# Substitutions in a nanobody designed against ribonuclease VapC

Target, VapC from Cyanophyceae (possibly a single domain): MTYLLDSNVCIRLINNSSRAVTTRLAAQQPEDIYVSTITQLELYYGAYRSAQHSRNLEILQRFFSQFTIISLEPETARVAGRIRAELAAIGKPIGPNDLQIAAIAVANNLILVTHNVREFNRVNGLLLEDWDQEEA

Starting nanobody: QVQLVESGGGLVQAGGSLRLSCVVSGSISYILSMGWYRQAPGKQRELVAAINIFDVTNYVDSVKGRFTISKDNAKKTVYLQMNSLKPEDTADYFCNLLQLGSPDGEVWGQGTQVTVSS

Backbone model:
């Protein structure tokens, strides 16, 4: 099973705020875990806004080095456009960063790990898991 | 393979202190978290304290302000300093390691008994 971690899951891992998420991640192989450059953007933004830039950047470098980084490729951009149009047609748009994360997961056959299932359930073809609902 | 060995348990009077140690040996991959759990007779095992590789700690509410988790990376050891002990703290205490890798992602120690007398 190959997984894409959303930004909030990454934050919970870094902040040690979910035992369930951390335990479930420990059951996986490192090569099966992906983090998107969109998540990197969001977390780097948070680090540069913090009072402790250097420490937080170092934490992010160490965190990201554990996983495979994946970006929005040209083919994935087409998938993102389709998803955006589909959601707009039903009047239920998704945020632009979440759209890109969802498109990466769909185009690459990754299971998106998120607690925000209500938002992402609207995306056709997206497989989801919520690791906070499974206790080891 | 990774092994965890706890020490430092024993009998102590209420209000006293103990320091538990957990020594990690073997090949470690990507550490996510280390921690202490406890299990009293007839009860489920519960998280007491955890510390990740970024030194971010988490505690169950009943021990906050009394217990402190820490680690010494050079000695590959995690500690639980237990102060102001109460009879309710009586349990078997288990060291736990979470690392990125399956099936050896979660490793448990054998446990050490802590008994707090009134």
């Amino acid at each position: 099973m190959t997984y894409l971690l959303d930004s909030n899951v990454c934050i919970r891992l870094i902040n040690n705020s979910s035992r369930a998420v951390t335990t479930r991640l420990a059951a996986q192989q490192p090569e099966d875990i992906y983090v998107s450059t969109i998540t990197q953007l969001e977390l780097y933004y948070g680090a540069y806004r913090s009072a402790q830039h250097s420490r937080n950047l170092e934490i992010l470098q160490r965190f990201f080095s554990q996983f495979t980084i994946i970006s929005l490729e040209p083919e994935t951009a087409r998938v993102a456009g389709r998803i955006r149009a589909e959601l707009a047609a039903i009047g239920k748009p998704i945020g632009p960063n979440d759209l890109q994360i969802a498109a990466i997961a769909v185009a690459n056959n990754l299971i998106l790990v998120t607690h925000n299932v209500r938002e992402f359930n609207r995306v056709n073809g997206l497989l989801l898991e919520d690791w906070d609902q499974e206790e080891a | 393979q990774v092994q965890l060995v706890e020490s430092g348990g024993g009998l102590v009077q209420a209000g006293g202190s103990l320091r538990l140690s957990c020594v990690v040996s073997g090949s470690i991959s990507y550490i996510l978290s280390m921690g202490w759990y406890r299990q009293a007779p007839g009860k489920q095992r519960e998280l007491v304290a955890a510390i990740n590789i970024f030194d971010v700690t988490n505690y169950v509410d009943s021990v906050k302000g009394r217990f402190t988790i820490s680690k010494d990376n050079a000695k590959k050891t995690v500690y639980l300093q237990m102060n102001s002990l109460k009879p309710e703290d009586t349990a078997d205490y288990f060291c736990n390691l979470l690392q990125l890798g399956s099936p050896d992602g979660e490793v448990w120690g054998q446990g050490t008994q802590v008994t707090v007398s009134s």

The site is mostly helical, spanning target residues Leu13 to Pro30 and Arg55 to Phe67. It mixes hydrophobic side chains with polar groups and exposed backbone.

All structures and binding outcomes here are predictions, with no experimental measurements behind them. Numbering runs sequentially along each chain, without an antibody scheme. Substitutions are always in the nanobody, and each trial is compared with the current lead, initially the starting design.

## Trial 1: Ala50Gly and Phe54Pro

In CDR2, Ala50 hydrogen-bonds through its backbone to target Asn16, while Phe54 packs against target Ile14, Ile59, Arg62 and Phe63.

For this binder, the pair is predicted to hinder binding severely. No reliable pose emerges. Proline would cover much less of that largely hydrophobic patch, and glycine may loosen the backbone.

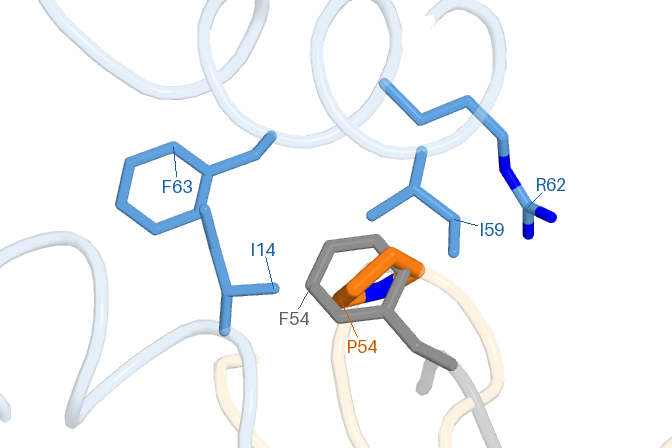
Phe54Pro beside target Ile14, Ile59, Arg62 and Phe63, with the old side chain gray, the new one orange and target residues blue. Throughout, dashed lines are the polar contacts of just the one model drawn; the text goes by what most predictions agree on, which may be fewer bonds.

## Trial 2: Phe54Ile and Gly105Pro

Phe54 sits on the patch around target Phe63, and Gly105 in CDR3 only grazes target Ala26.

When both substitutions are applied, contact with the target should weaken sharply. The model cannot place the nanobody confidently. Isoleucine is hydrophobic but lacks the flat ring, and proline could distort CDR3.

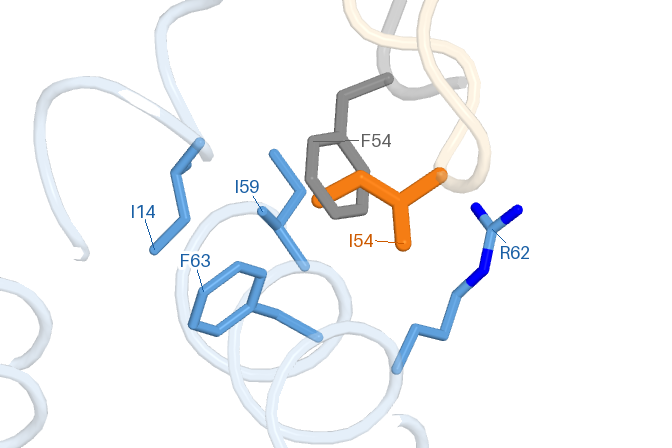
Phe54Ile with target Ile14, Ile59, Arg62 and Phe63.

## Trial 3: Asn52Ser and Gly101Ser

Asn52 in CDR2 hydrogen-bonds to the backbone of target Leu13 and Ile14 and rests against Asn16. Gly101 in CDR3 makes a backbone-to-backbone hydrogen bond with target Gln28.

Here's my read on the predictions: probably a large loss in affinity. The pose becomes uncertain. Serine may be too short at 52 or too bulky at 101.

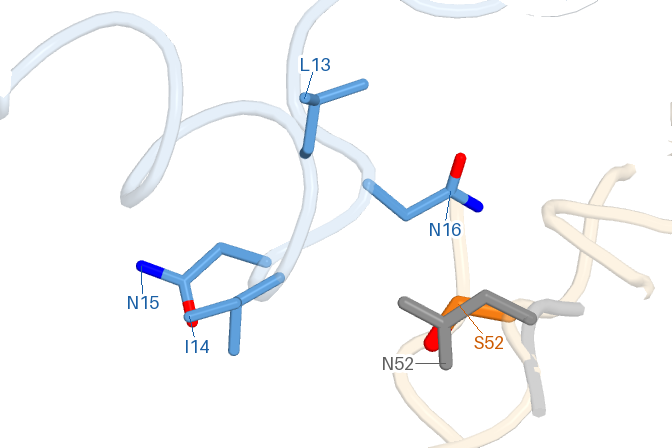
Asn52Ser with target Leu13, Ile14, Asn15 and Asn16.

## Trial 4: Leu32Phe and Asn96Leu

Leu32 in CDR1 lies against target Thr22, Leu25 and Ala26. Asn96 in CDR3 hydrogen-bonds to target Arg19.

If I had to sum up the prediction in a word, it'd be worse, by a wide margin. There is no dependable complex to inspect. Phenylalanine may fit the helix poorly, and a leucine side chain cannot hydrogen-bond.

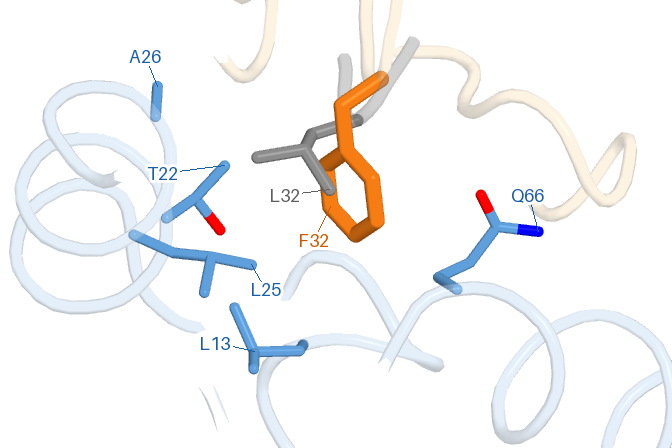
Leu32Phe with target Leu13, Thr22, Leu25, Ala26 and Gln66.

## Trial 5: Gln99Glu

Gln99 in CDR3 just brushes target Ala26. Glutamate keeps its size and adds a negative charge.

Bottom line on Gln99Glu: much poorer predicted binding. No convincing pose remains, which so marginal a contact doesn't explain.

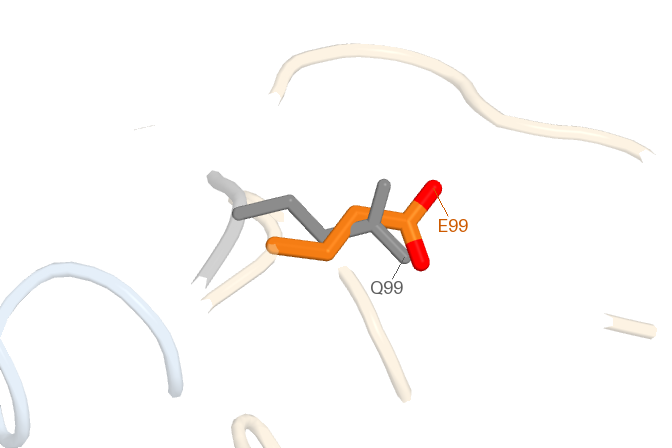
Gln99Glu, with no target residue near enough to be drawn.

## Trial 6: Leu32Thr and Ser102Arg

Leu32 contacts target Thr22, Leu25 and Ala26, while the backbone of Ser102 in CDR3 hydrogen-bonds to target Gln29.

For this binder, these substitutions are expected to hinder binding greatly. The placement is unreliable. With both larger and smaller replacements faring badly, leucine's shape may matter, though each came with another substitution.

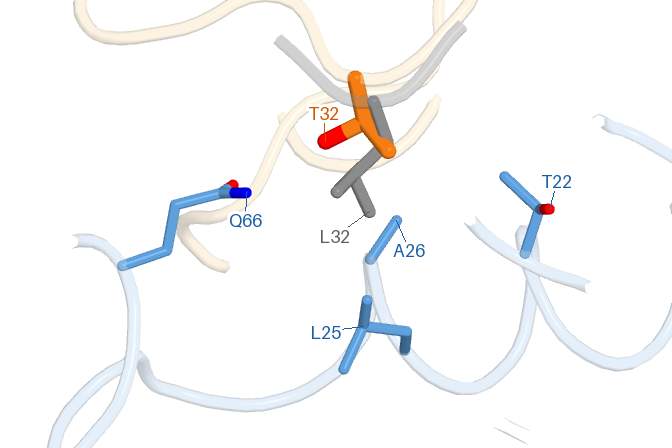
Leu32Thr with target Thr22, Leu25, Ala26 and Gln66.

## Trial 7: Phe54Met and Ser102Glu

Phe54 covers the patch around target Ile59, and Ser102 meets target Gln29 through its backbone.

When this pair is applied, modelled contact with the target should weaken drastically. No clear binding mode appears. Flexible methionine may replace a rigid ring poorly, or position 102 may disfavor long side chains of either charge.

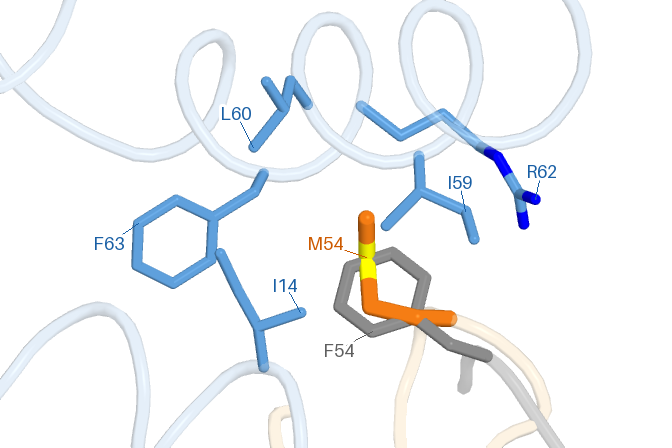
Phe54Met with target Ile14, Ile59, Leu60, Arg62 and Phe63.

## Trial 8: Phe54Ser and Gly101Ile

Phe54 supplies hydrophobic packing near target Ile14, and Gly101 pairs with the backbone of target Gln28.

Here's my read on this pair: probably a steep loss in predicted affinity. The model settles on no pose. Serine gives up the hydrophobic surface, while branched isoleucine restricts backbone shapes open to glycine.

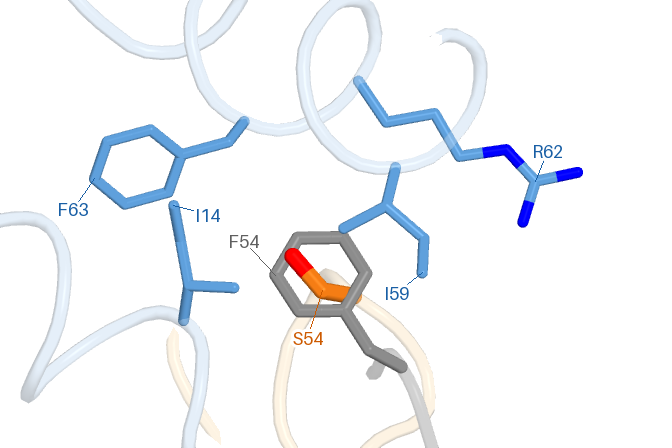
Phe54Ser with target Ile14, Ile59, Arg62 and Phe63.

## Trial 9: Phe54Tyr and Leu98Tyr

Phe54 rests on the patch around target Phe63. Leu98 in CDR3 packs against target Arg19, Thr22, Thr23 and Ala26.

In a word, the computed outcome is worse, and greatly so. No trustworthy pose results. The added hydroxyl at 54 could be awkward to bury, or tyrosine could be too large at 98.

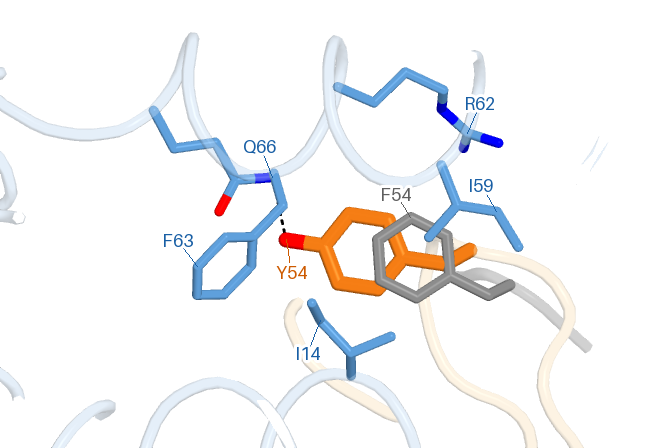
Phe54Tyr with target Ile14, Ile59, Arg62, Phe63 and Gln66.

## Trial 10: Asn52Ser

Asn52, which bonds to the backbone of target Leu13 and Ile14, now changes alone.

Bottom line on Asn52Ser: far poorer predicted binding. This substitution is enough to leave the pose unresolved, probably because serine lacks the amide's reach and bonding geometry. Trial 3 therefore says little about Gly101Ser.

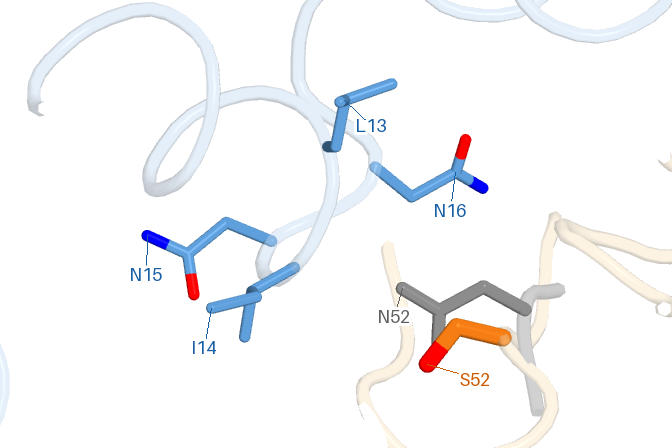
Asn52Ser with target Leu13, Ile14, Asn15 and Asn16.

## Trial 11: Ile31Pro and Leu98His

Ile31 in CDR1 has no consistent target contact. Leu98 lies along target Arg19, Thr22, Thr23 and Ala26.

For this binder, the pair is predicted to help binding, and it becomes the current lead. His98 still packs against target Thr22, Thr23 and Ala26 and adds a hydrogen bond to Thr23, while Pro31 grazes target Gln66. Elsewhere, nanobody Ser102 gains a backbone bond with target Ala26 and Glu106 packs against target Thr23, though Asn96 loses its bond to target Arg19.

Histidine plausibly suits this partly polar helix face, and proline may stiffen CDR1, but their contributions can't be separated.

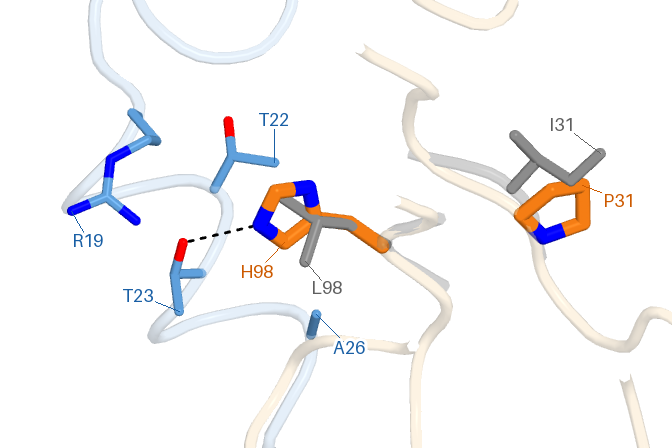
Leu98His and Ile31Pro with target Arg19, Thr22, Thr23 and Ala26.

## Trial 12: His98Leu and Gln99Glu

His98 packs along the target helix and bonds to its Thr23, while Gln99 skims target Ala26.

When both substitutions are applied, predicted contact should weaken markedly. No credible pose survives. Losing the histidine's hydrogen bond may contribute, but Gln99Glu already fared badly alongside Leu98 in trial 5.

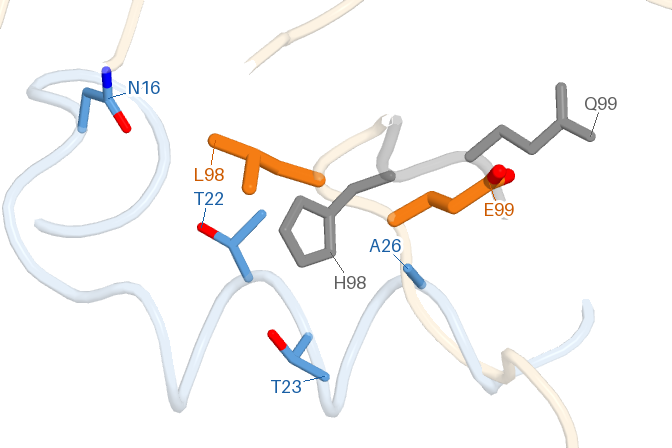
His98Leu and Gln99Glu laid onto the earlier design's pose, with target Asn16, Thr22, Thr23 and Ala26.

## Trial 13: Tyr30Arg and Gln99Glu

In the current lead, CDR1's Tyr30 packs against target Pro30, and Gln99 lightly touches target Ala26.

Here's my read on these two: probably a gain in predicted affinity, so both carry forward. Arg30 and Glu99 touch the same target residues as their predecessors, so the contacts don't explain it. Glu99's effect evidently depends on context. Arg30 might offset its charge, or His98 might make it tolerable.

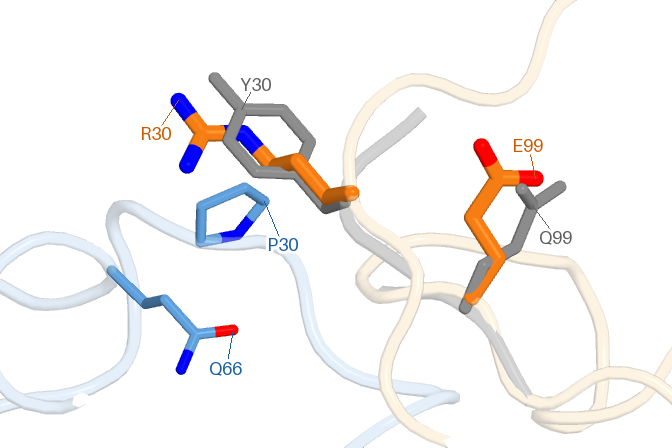
Tyr30Arg and Gln99Glu with target Pro30 and Gln66.

## Trial 14: Val56Asn

Val56 in CDR2 packs against target Asn15 and Asn16, and its backbone hydrogen-bonds to Asn16.

My one-word summary of the prediction is better, and Asn56 joins the current lead. It keeps the Asn15 packing and the Asn16 bond, and adds a hydrogen bond to the backbone of target Ile14. An amide likely suits this polar edge because it can satisfy backbone groups that valine's side chain cannot.

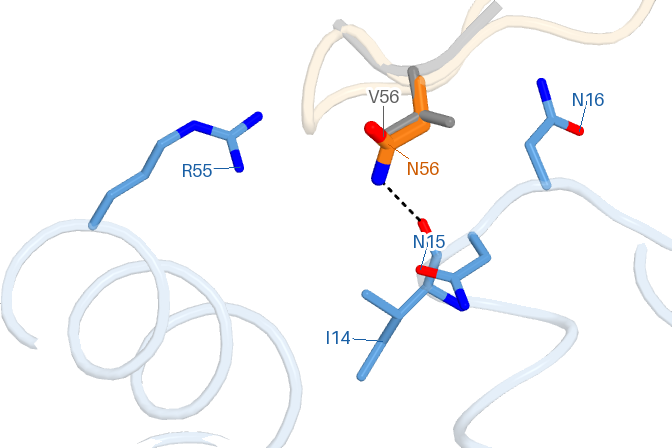
Val56Asn with target Ile14, Asn15, Asn16 and Arg55.

## Trial 15: Phe54Leu and Gly101Asp

Phe54 still contacts target Ile14, Ile59, Arg62 and Phe63. Gly101 now bonds through its backbone to target Ala26, Gln28 and Gln29.

Bottom line on this pair: much poorer modelled binding, with no well-defined pose. Leucine may underfill the patch, or aspartate may disturb the close backbone approach.

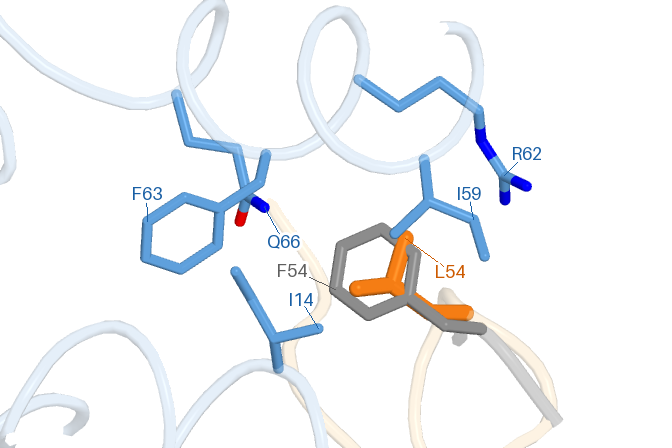
Phe54Leu with target Ile14, Ile59, Arg62, Phe63 and Gln66.

## What this target wants from a binder

The best design comes from trial 14 and carries Tyr30Arg, Ile31Pro, Val56Asn, Leu98His and Gln99Glu. It is predicted to bind far better than the start, with a confidently modelled interface.

Final sequence: QVQLVESGGGLVQAGGSLRLSCVVSGSISRPLSMGWYRQAPGKQRELVAAINIFDNTNYVDSVKGRFTISKDNAKKTVYLQMNSLKPEDTADYFCNLHELGSPDGEVWGQGTQVTVSS

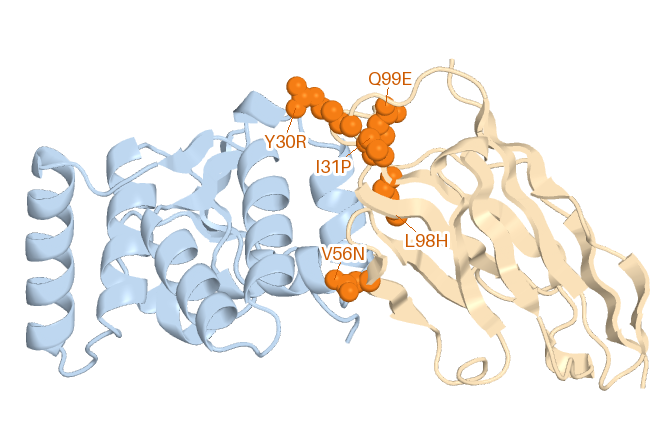
The final complex, with the target pale blue, the binder pale orange and side chains that differ from the start as orange spheres.

In CDR2, the predictions favor amides at 52 and 56 to engage the target backbone around Leu13 and Ile14, each supported by a single substitution. They also favor Phe54 on the patch formed by target Ile14, Ile59, Arg62 and Phe63. Every design replacing it fares badly, although it is never changed alone.

Along the target helix, they favor hydrophobic Leu32 against Leu25 and Ala26, and a side chain at 98 that both packs and hydrogen-bonds. In the final model, His98 bonds to target Arg19 and Thr23. Nanobody Leu100 covers target Leu25 and Pro30, while small Gly101 and Ser102 pair with the target backbone.

The predictions argue against shortening Asn52 to serine and, less conclusively, against replacing Phe54 or Leu32 or enlarging 101 or 102. Treat Glu99 with care, since it is favored only in the company of Arg30, Pro31 and His98.